A nanobody interface with a DUF982 domain

The target is a DUF982 domain-containing protein from the Rhizobium/Agrobacterium group, and the binder is a nanobody (VHH). All structures here are modeled, so every effect on binding is a computed prediction and not a measurement.

Target sequence: MLTLRWDKPVRAGGHLIFGPLEAHNFMISDWPHLKDRDFAIAENAILAALDGRQSPDEAREKFEAALKSAQLN

Starting design: EVQLLESGGGEVQPGGSLRLSCAASGFTLSKYYLSWYRQAPGKQREWVSTIDYDGYLYYAESVKGRFTISRDNAKNTLYLQMSSLRAEDTAVYYCAAERLEFSGGYYRLLNGFEYWGQGTLVTVKP

Predicted starting complex, target first:
Amino acid sequence: MLTLRWDKPVRAGGHLIFGPLEAHNFMISDWPHLKDRDFAIAENAILAALDGRQSPDEAREKFEAALKSAQLN
Amino acid sequence: EVQLLESGGGEVQPGGSLRLSCAASGFTLSKYYLSWYRQAPGKQREWVSTIDYDGYLYYAESVKGRFTISRDNAKNTLYLQMSSLRAEDTAVYYCAAERLEFSGGYYRLLNGFEYWGQGTLVTVKP
């Protein structure tokens, strides 16, 4: 599980996120204090991908939606 | 002192091919995250393809199987080989080079996008 990657890099706050673990770290460290429903959906999908229960690409889609909702894209 | 200069754009019939080039000066391509973007008239800039430091290749779904990104470190040049071109591929194509550092659990861009070319126009005839 060292570097689980999704199928394309994602822009987050001007930075690049290559997989669910990196997305998890970004969400912990650098997300705005107000967290909406799309954040919660993305967090759950990312944790599921890290556990091997969901595809990384599905988690990427949820992460992108959360970024758009937070205006971080 | 970094400069990127795109070339290779032009008019092409549907189904045709073009190769875009992006020549870099003032830095070595191998130390940068390299991407192609495009912007059609009246639309937002769209990511097309990326080659990372380790040579992993990424493509937007709309171009997968038709476009190939590559670099030639000896010529310090990034390429986009485009084939099976369609009218919806008409756009100004830009190359971008970005410097990344891994810190705090993910790759951080220094000051966002670091360098951009000025663009080359690709027109696919109707």

Numbering is sequential along each chain and follows no antibody scheme. Target residues are always labeled as such; all others belong to the binder.

The starting design lays CDR3 along a target strand, where Y107 pairs backbone to backbone with target L16. Beside it, Y106 reaches from that strand to a helix, and R108 meets target D30. CDR2 and framework W47 cover the loop from target R5 to P9, while Y37 and E98 engage target R11. This design is the first baseline, and a variant's edits are carried forward only if it improves on the current baseline.

Variant 1. The edit is R to Y at position 108 in CDR3, where arginine rests against target H15 and forms a salt bridge with target D30. The calculation disfavors the change and finds no reliable pose. Tyrosine could still lie against a histidine but has no positive charge to offer an aspartate, so the missing ion pair is a likely cause.

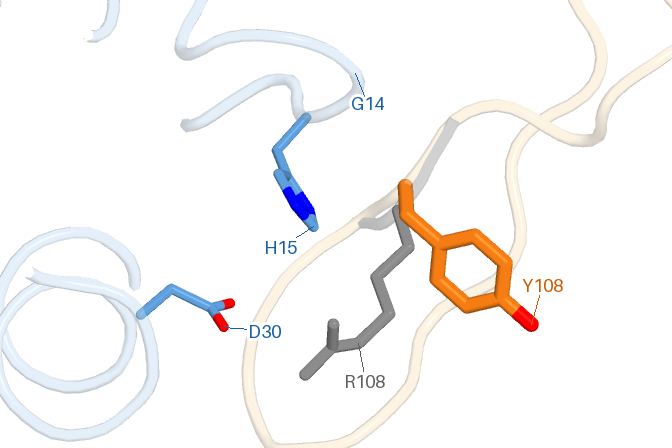
R to Y at position 108 near target G14, H15 and D30, with the old side chain gray, the new one orange and target residues blue. Only one of the repeated predictions is pictured each time, with dashes for its possible hydrogen bonds; the discussion ignores those that don't recur across predictions.

Variant 2. The edits are Y to F at position 58, F to Y at position 102 and F to I at position 113. In CDR2, Y58 hydrogen-bonds to target R5 and covers target D7, K8, P9 and F18. In CDR3, F102 grazes target E22 and F113 has no lasting contact. This combination is disfavored, and its placement is uncertain. Losing the Y58 hydroxyl may contribute, although the effects cannot be separated here.

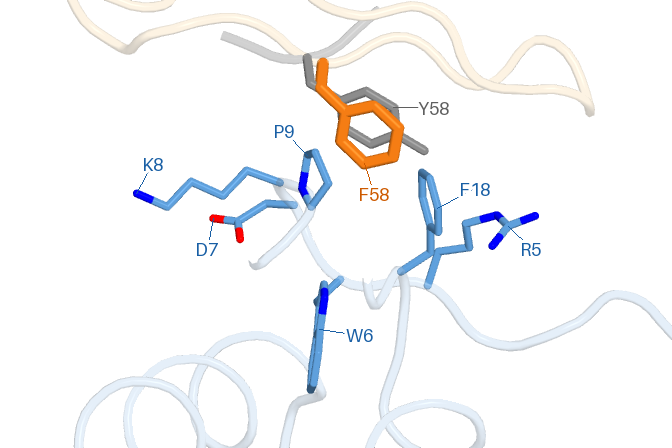
Y to F at position 58, with target R5 through P9 and F18.

Variant 3. This variant combines Y to V at position 33, Y to P at position 53 and F to Y at position 113. Y33 in CDR1 lies against target P9, L16 and F18, while the other two make no persistent contact. The calculation favors the set, which becomes the baseline. V33 keeps only target L16, and P53 and Y113 remain unengaged, but T50 now meets target P9 and D52 meets target F18. A smaller residue at 33 may let CDR2 settle closer, though no single edit can be credited.

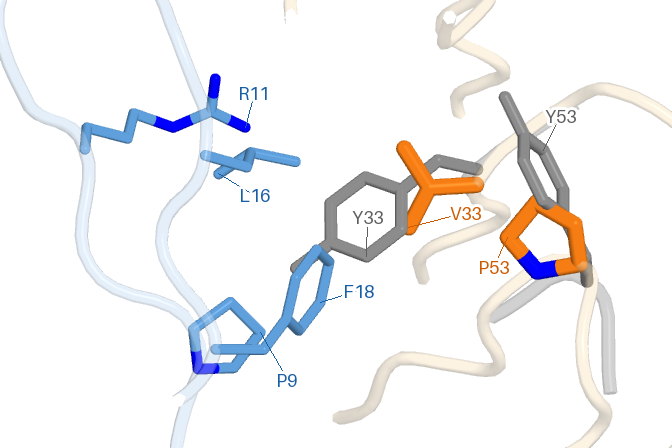
Y to V at position 33 and Y to P at position 53, with target P9, R11, L16 and F18.

Variant 4. The edits are Y to N at position 56, E to D at position 98 and G to P at position 112. Y56 in CDR2 leans on target R5; in CDR3, E98 pairs with target R11 and G112 has no regular partner. The result is strongly disfavored, with no dependable pose. A shorter acid may struggle to reach target R11, but the lost ring or a proline-constrained backbone could matter as much.

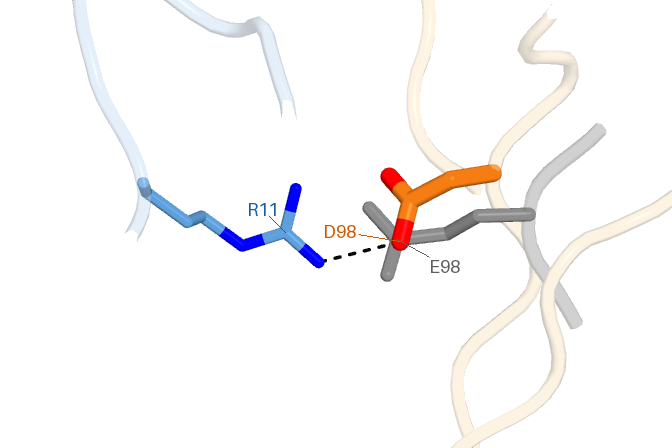
E to D at position 98, with target R11.

Variant 5. Here T to S at position 50 joins Y to F at position 58 and G to T at position 105. T50 touches target P9, Y58 hydrogen-bonds to target R5 and covers target K8, P9 and F18, and the G105 backbone bonds to target N25. The calculation strongly disfavors this variant and cannot place it with confidence. Trimming two CDR2 contacts while crowding a CDR3 glycine site is a plausible explanation.

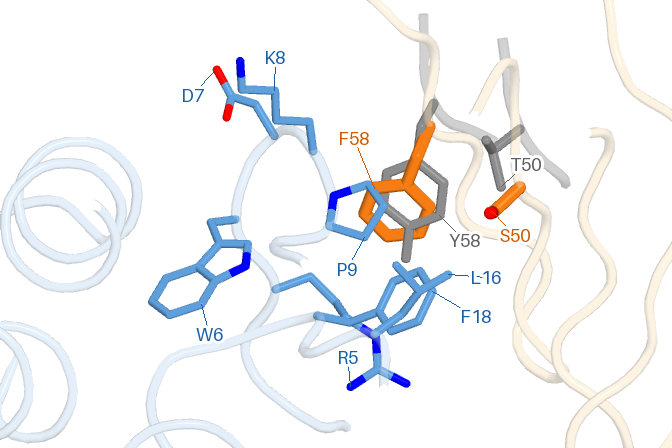
Y to F at position 58 and T to S at position 50, with target R5 through P9, L16 and F18.

Variant 6. The sole edit is Y to D at position 56, replacing the ring that lies against target R5. It is strongly disfavored, and no clear binding geometry emerges. An acid near arginine looks complementary, but CDR2 already carries D52 and D54. Another carboxylate may concentrate too much negative charge while giving up aromatic packing.

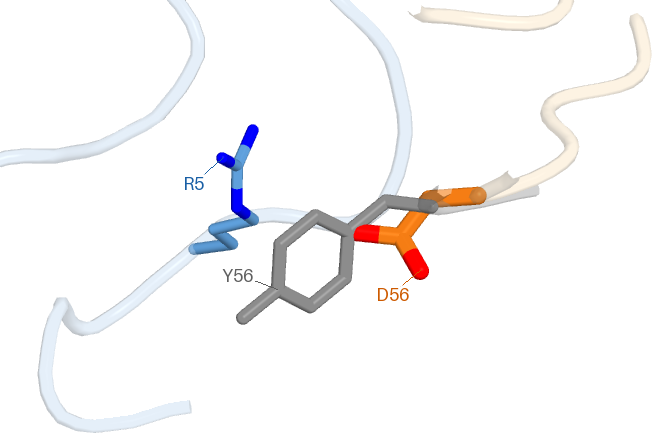
Y to D at position 56, with target R5.

Variant 7. Y to F at position 58 now stands alone, removing the hydroxyl from a residue that bonds to target R5 and covers target K8, P9 and F18. The calculation disfavors it, leaving the pose unresolved. Since the ring is retained, the hydroxyl appears useful in this version of CDR2.

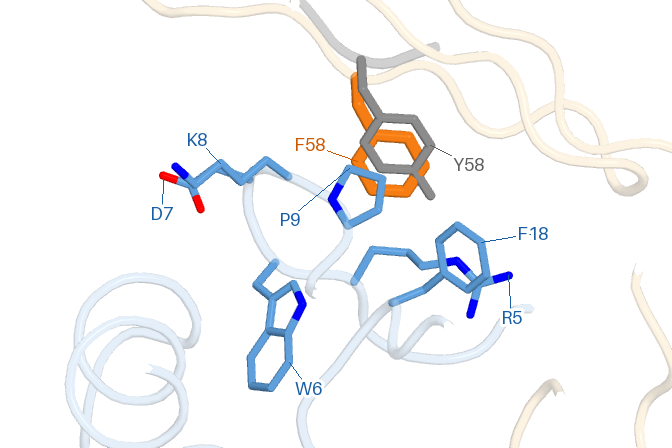
Y to F at position 58, beside target R5 through P9 and F18.

Variant 8. The edits are D to N at position 52, Y to D at position 56 and Y to F at position 58. The old residues all engage target R5, by salt bridge, packing and hydrogen bond respectively. Together the edits are favored by the calculation, and all enter the baseline. D56 now forms a salt bridge with target R5, N52 stays against target F18, and F58 covers target K8, P9 and F18. In CDR3, Y106 gains target N25 while Y107 loses target E22. Two edits disfavored singly are thus accepted in company, perhaps because neutralizing position 52 lets the ion pair move to 56 without adding net charge.

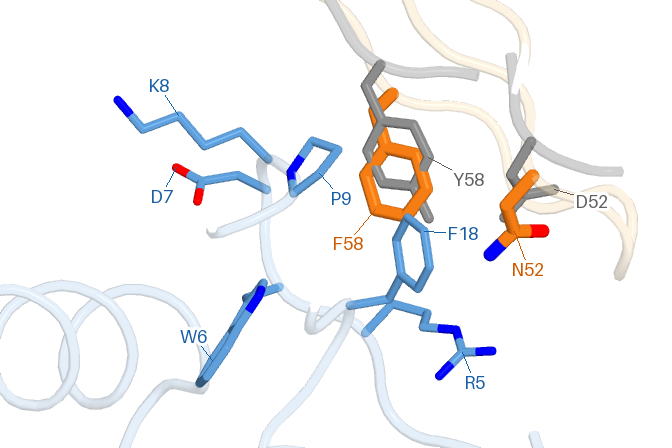
Y to F at position 58 and D to N at position 52, with target R5 through P9 and F18.

Variant 9. CDR3 receives G to T at position 104, Y to G at position 106 and R to F at position 108. G104 only brushes target N25. Y106 contacts target H15, I17, E22, N25 and F26 and hydrogen-bonds to target D30, the charge partner of R108. The variant is strongly disfavored and has no trustworthy pose. Removing a broadly packed ring along with both polar links to target D30 probably accounts for much of this.

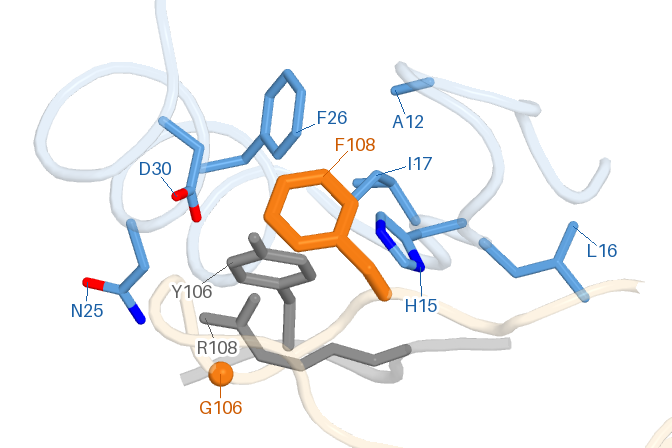
Y to G at position 106 and R to F at position 108, overlaid on the baseline pose near target H15, I17, N25, F26 and D30.

Variant 10. The edits are F to V at position 58, Y to H at position 106 and R to Y at position 108. F58 covers target K8, P9 and F18, Y106 spans the target's strand and helix, and R108 pairs with target D30. The calculation disfavors them by a wide margin. The new contacts cannot be assigned, but smaller side chains at both aromatic sites and the lost charge could each contribute.

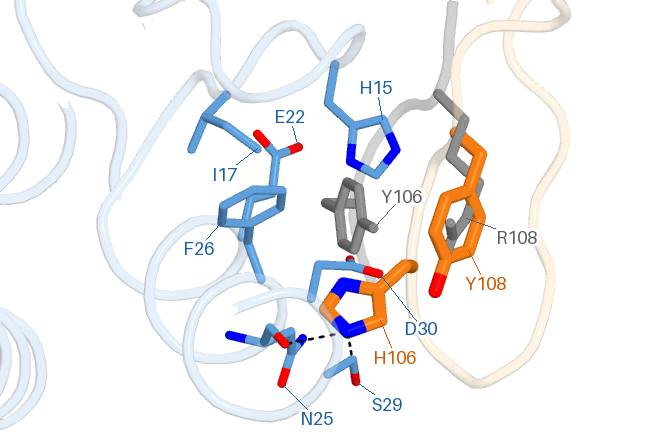
Y to H at position 106 and R to Y at position 108, with target H15, I17, E22, F26 and D30.

Variant 11. This variant has D to E at position 54, G to A at position 105 and Y to R at position 107. In the baseline, D54 forms a salt bridge with target R5, G105 bonds to target N25, and Y107 pairs with the target L16 backbone while resting on target F18. The set is strongly disfavored, without a settled pose. Backbone bonds and the acid could survive in principle, so poor side-chain fit is a possible cause, including a charge placed beside target F18.

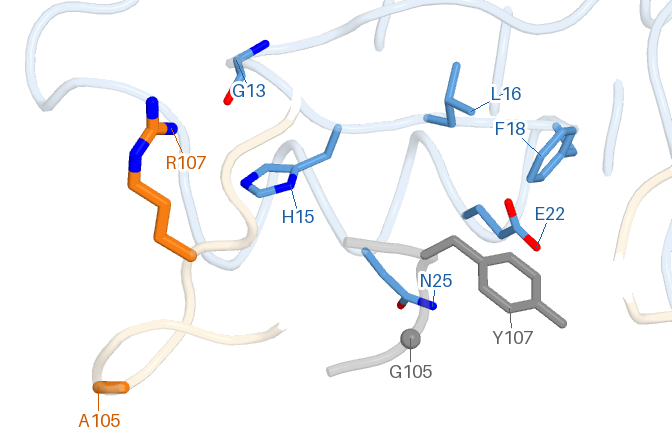
Y to R at position 107 and G to A at position 105, overlaid on the baseline pose near target L16, F18, E22 and N25.

Variant 12. The single edit E to V at position 98 replaces the salt-bridge partner of target R11. The calculation strongly disfavors it and yields no reliable complex. Short, nonpolar valine cannot pair with a guanidinium group, which suggests that this ion pair matters.

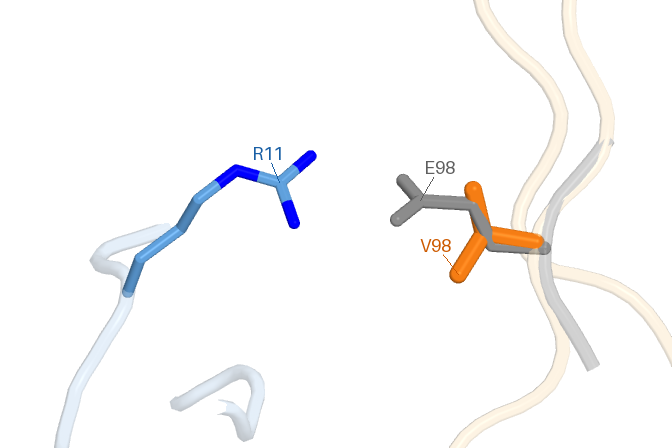
E to V at position 98, overlaid on the baseline pose near target R11.

Variant 13. The edits are L to I at position 29 in CDR1, D to G at position 54 and Y to T at position 113. Only D54 has a steady partner, target R5. This variant is disfavored, and none of its new residues holds a target contact. The lost salt bridge is the simplest explanation, though changes in loop shape remain possible.

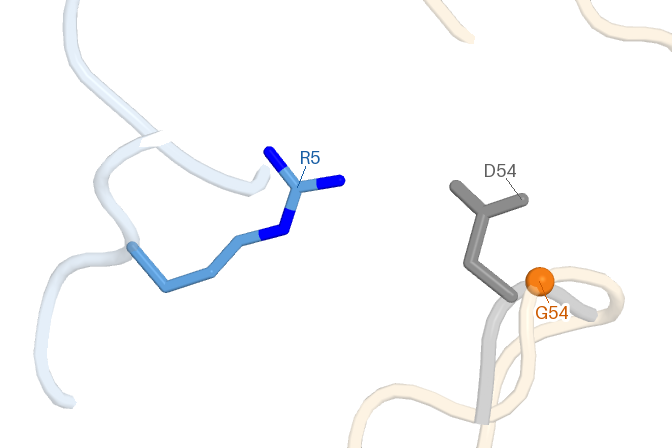
D to G at position 54, with target R5.

Variant 14. E to T at position 98 puts a small polar residue in place of the acid facing target R11. It is strongly disfavored by the calculation, and the pose is uncertain. A hydroxyl on a short, branched side chain apparently cannot replace the reach and charge of glutamate.

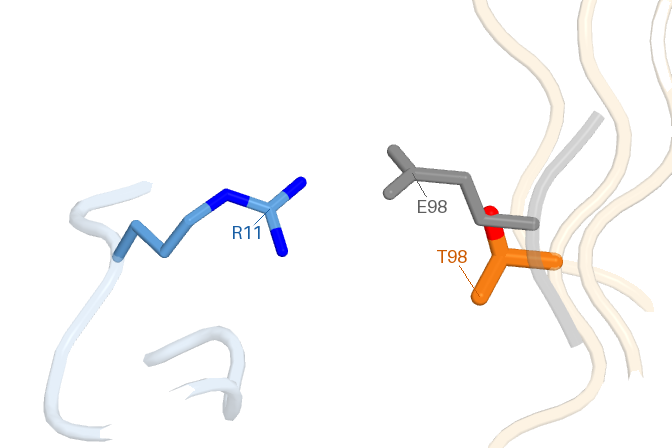
E to T at position 98, with target R11.

Variant 15. The edit is L to V at position 100, shortening a CDR3 side chain that lies against target F18. The calculation favors it, and V100 joins the baseline. Valine makes only glancing contact with target L16, so the contacts do not explain the gain. An effect on CDR3 conformation is one possibility.

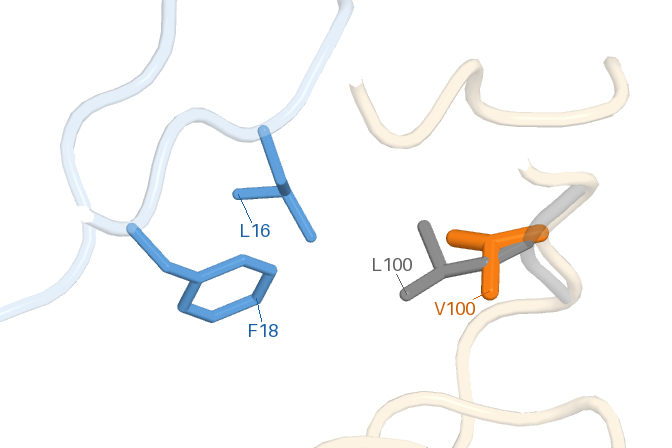
L to V at position 100, with target L16 and F18.

Variant 16. E to L at position 98 exchanges the partner of target R11 for a nonpolar residue of similar size. The exchange is disfavored. Leucine just grazes target R11 and L16, and the salt bridge is gone. The penalty is milder than for valine or threonine, perhaps because leucine branches farther from the backbone, although the baseline also differs.

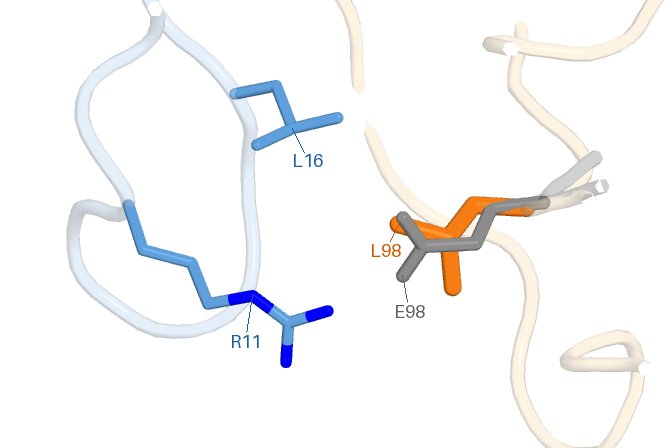
E to L at position 98, with target R11 and L16.

Variant 17. The edits are D to N at position 56, G to I at position 104 and Y to K at position 107. D56 pairs with target R5, G104 lightly touches target N25, and Y107 engages target L16 and F18. The calculation strongly disfavors the combination and gives no convincing placement. The lost ion pair, added bulk in the loop and missing ring are all candidate causes.

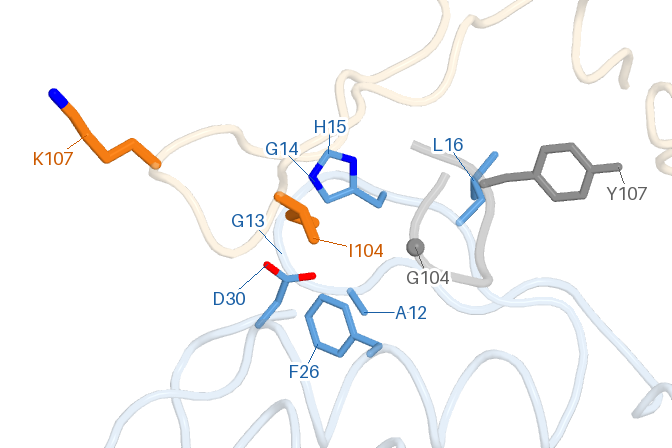
Y to K at position 107 and G to I at position 104, overlaid on the baseline pose near target H15, L16, F26 and D30.

Variant 18. Here the edits are F to Y at position 58, G to A at position 105 and R to A at position 108. F58 lies against target R5, K8, P9 and F18, G105 bonds to target N25, and R108 engages target H15 and D30. The variant is strongly disfavored. Y58 retains only target F18, A105 touches target N25 without the hydrogen bond, and A108 merely skims target G14 and H15. L109 trades its backbone bond to target H15 for one to target G14, and D56 loses its packing against target R5. Both loops seem to shift, and no edit can be singled out.

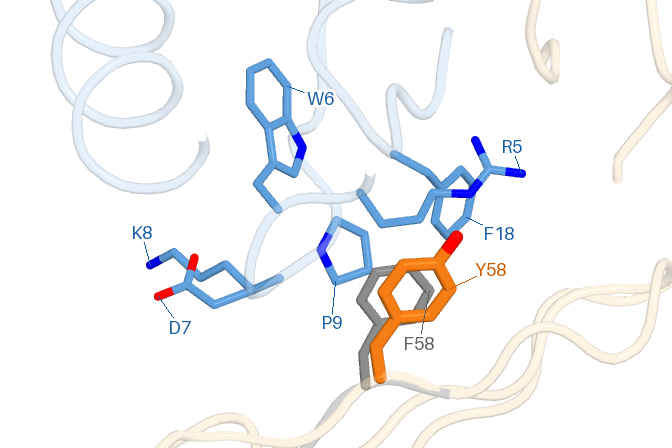
F to Y at position 58, with target R5 through P9 and F18.

The best design overall is variant 15, which the calculation strongly favors over the start and models with a confident interface. It carries V33, P53 and Y113 from variant 3, N52, D56 and F58 from variant 8, and its own V100.

Final design: EVQLLESGGGEVQPGGSLRLSCAASGFTLSKYVLSWYRQAPGKQREWVSTINPDGDLFYAESVKGRFTISRDNAKNTLYLQMSSLRAEDTAVYYCAAERVEFSGGYYRLLNGYEYWGQGTLVTVKP

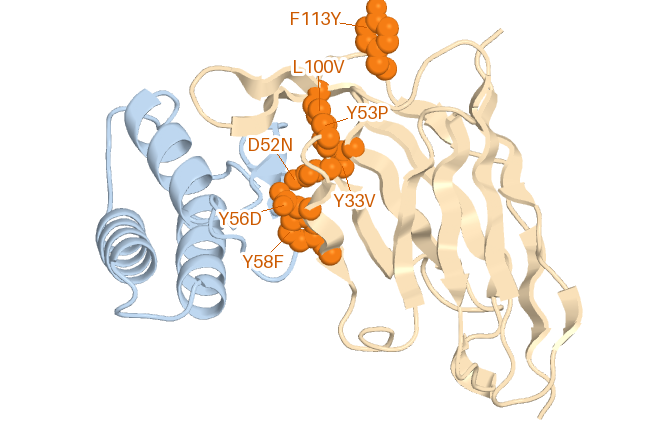
The whole final complex, with the target pale blue, the binder pale orange and side chains that differ from the start as orange spheres.

Against this target, the predictions favor complementary charges around a nonpolar center. Target R5 is met by acids at positions 54 and 56, target R11 by glutamate at 98, and target D30 by arginine at 108. Single edits support the last two directly. Between them, V33, W47, T50, N52, F58 and Y107 cover the patch formed by target K8, P9, L16 and F18. Tyrosine at 106 bridges the target's strand and helix, while the backbones of G105, Y107 and L109 supply hydrogen bonds. Valine is preferred to leucine at 100.

The predictions argue against neutral replacements for E98 or R108 and, on the weaker evidence of combined edits, against enlarging G104 or G105 or removing the tyrosines at 106 and 107. CDR2 is best treated as a unit: D56 and F58 are favored together with N52, whereas each is disfavored when introduced alone beside D52.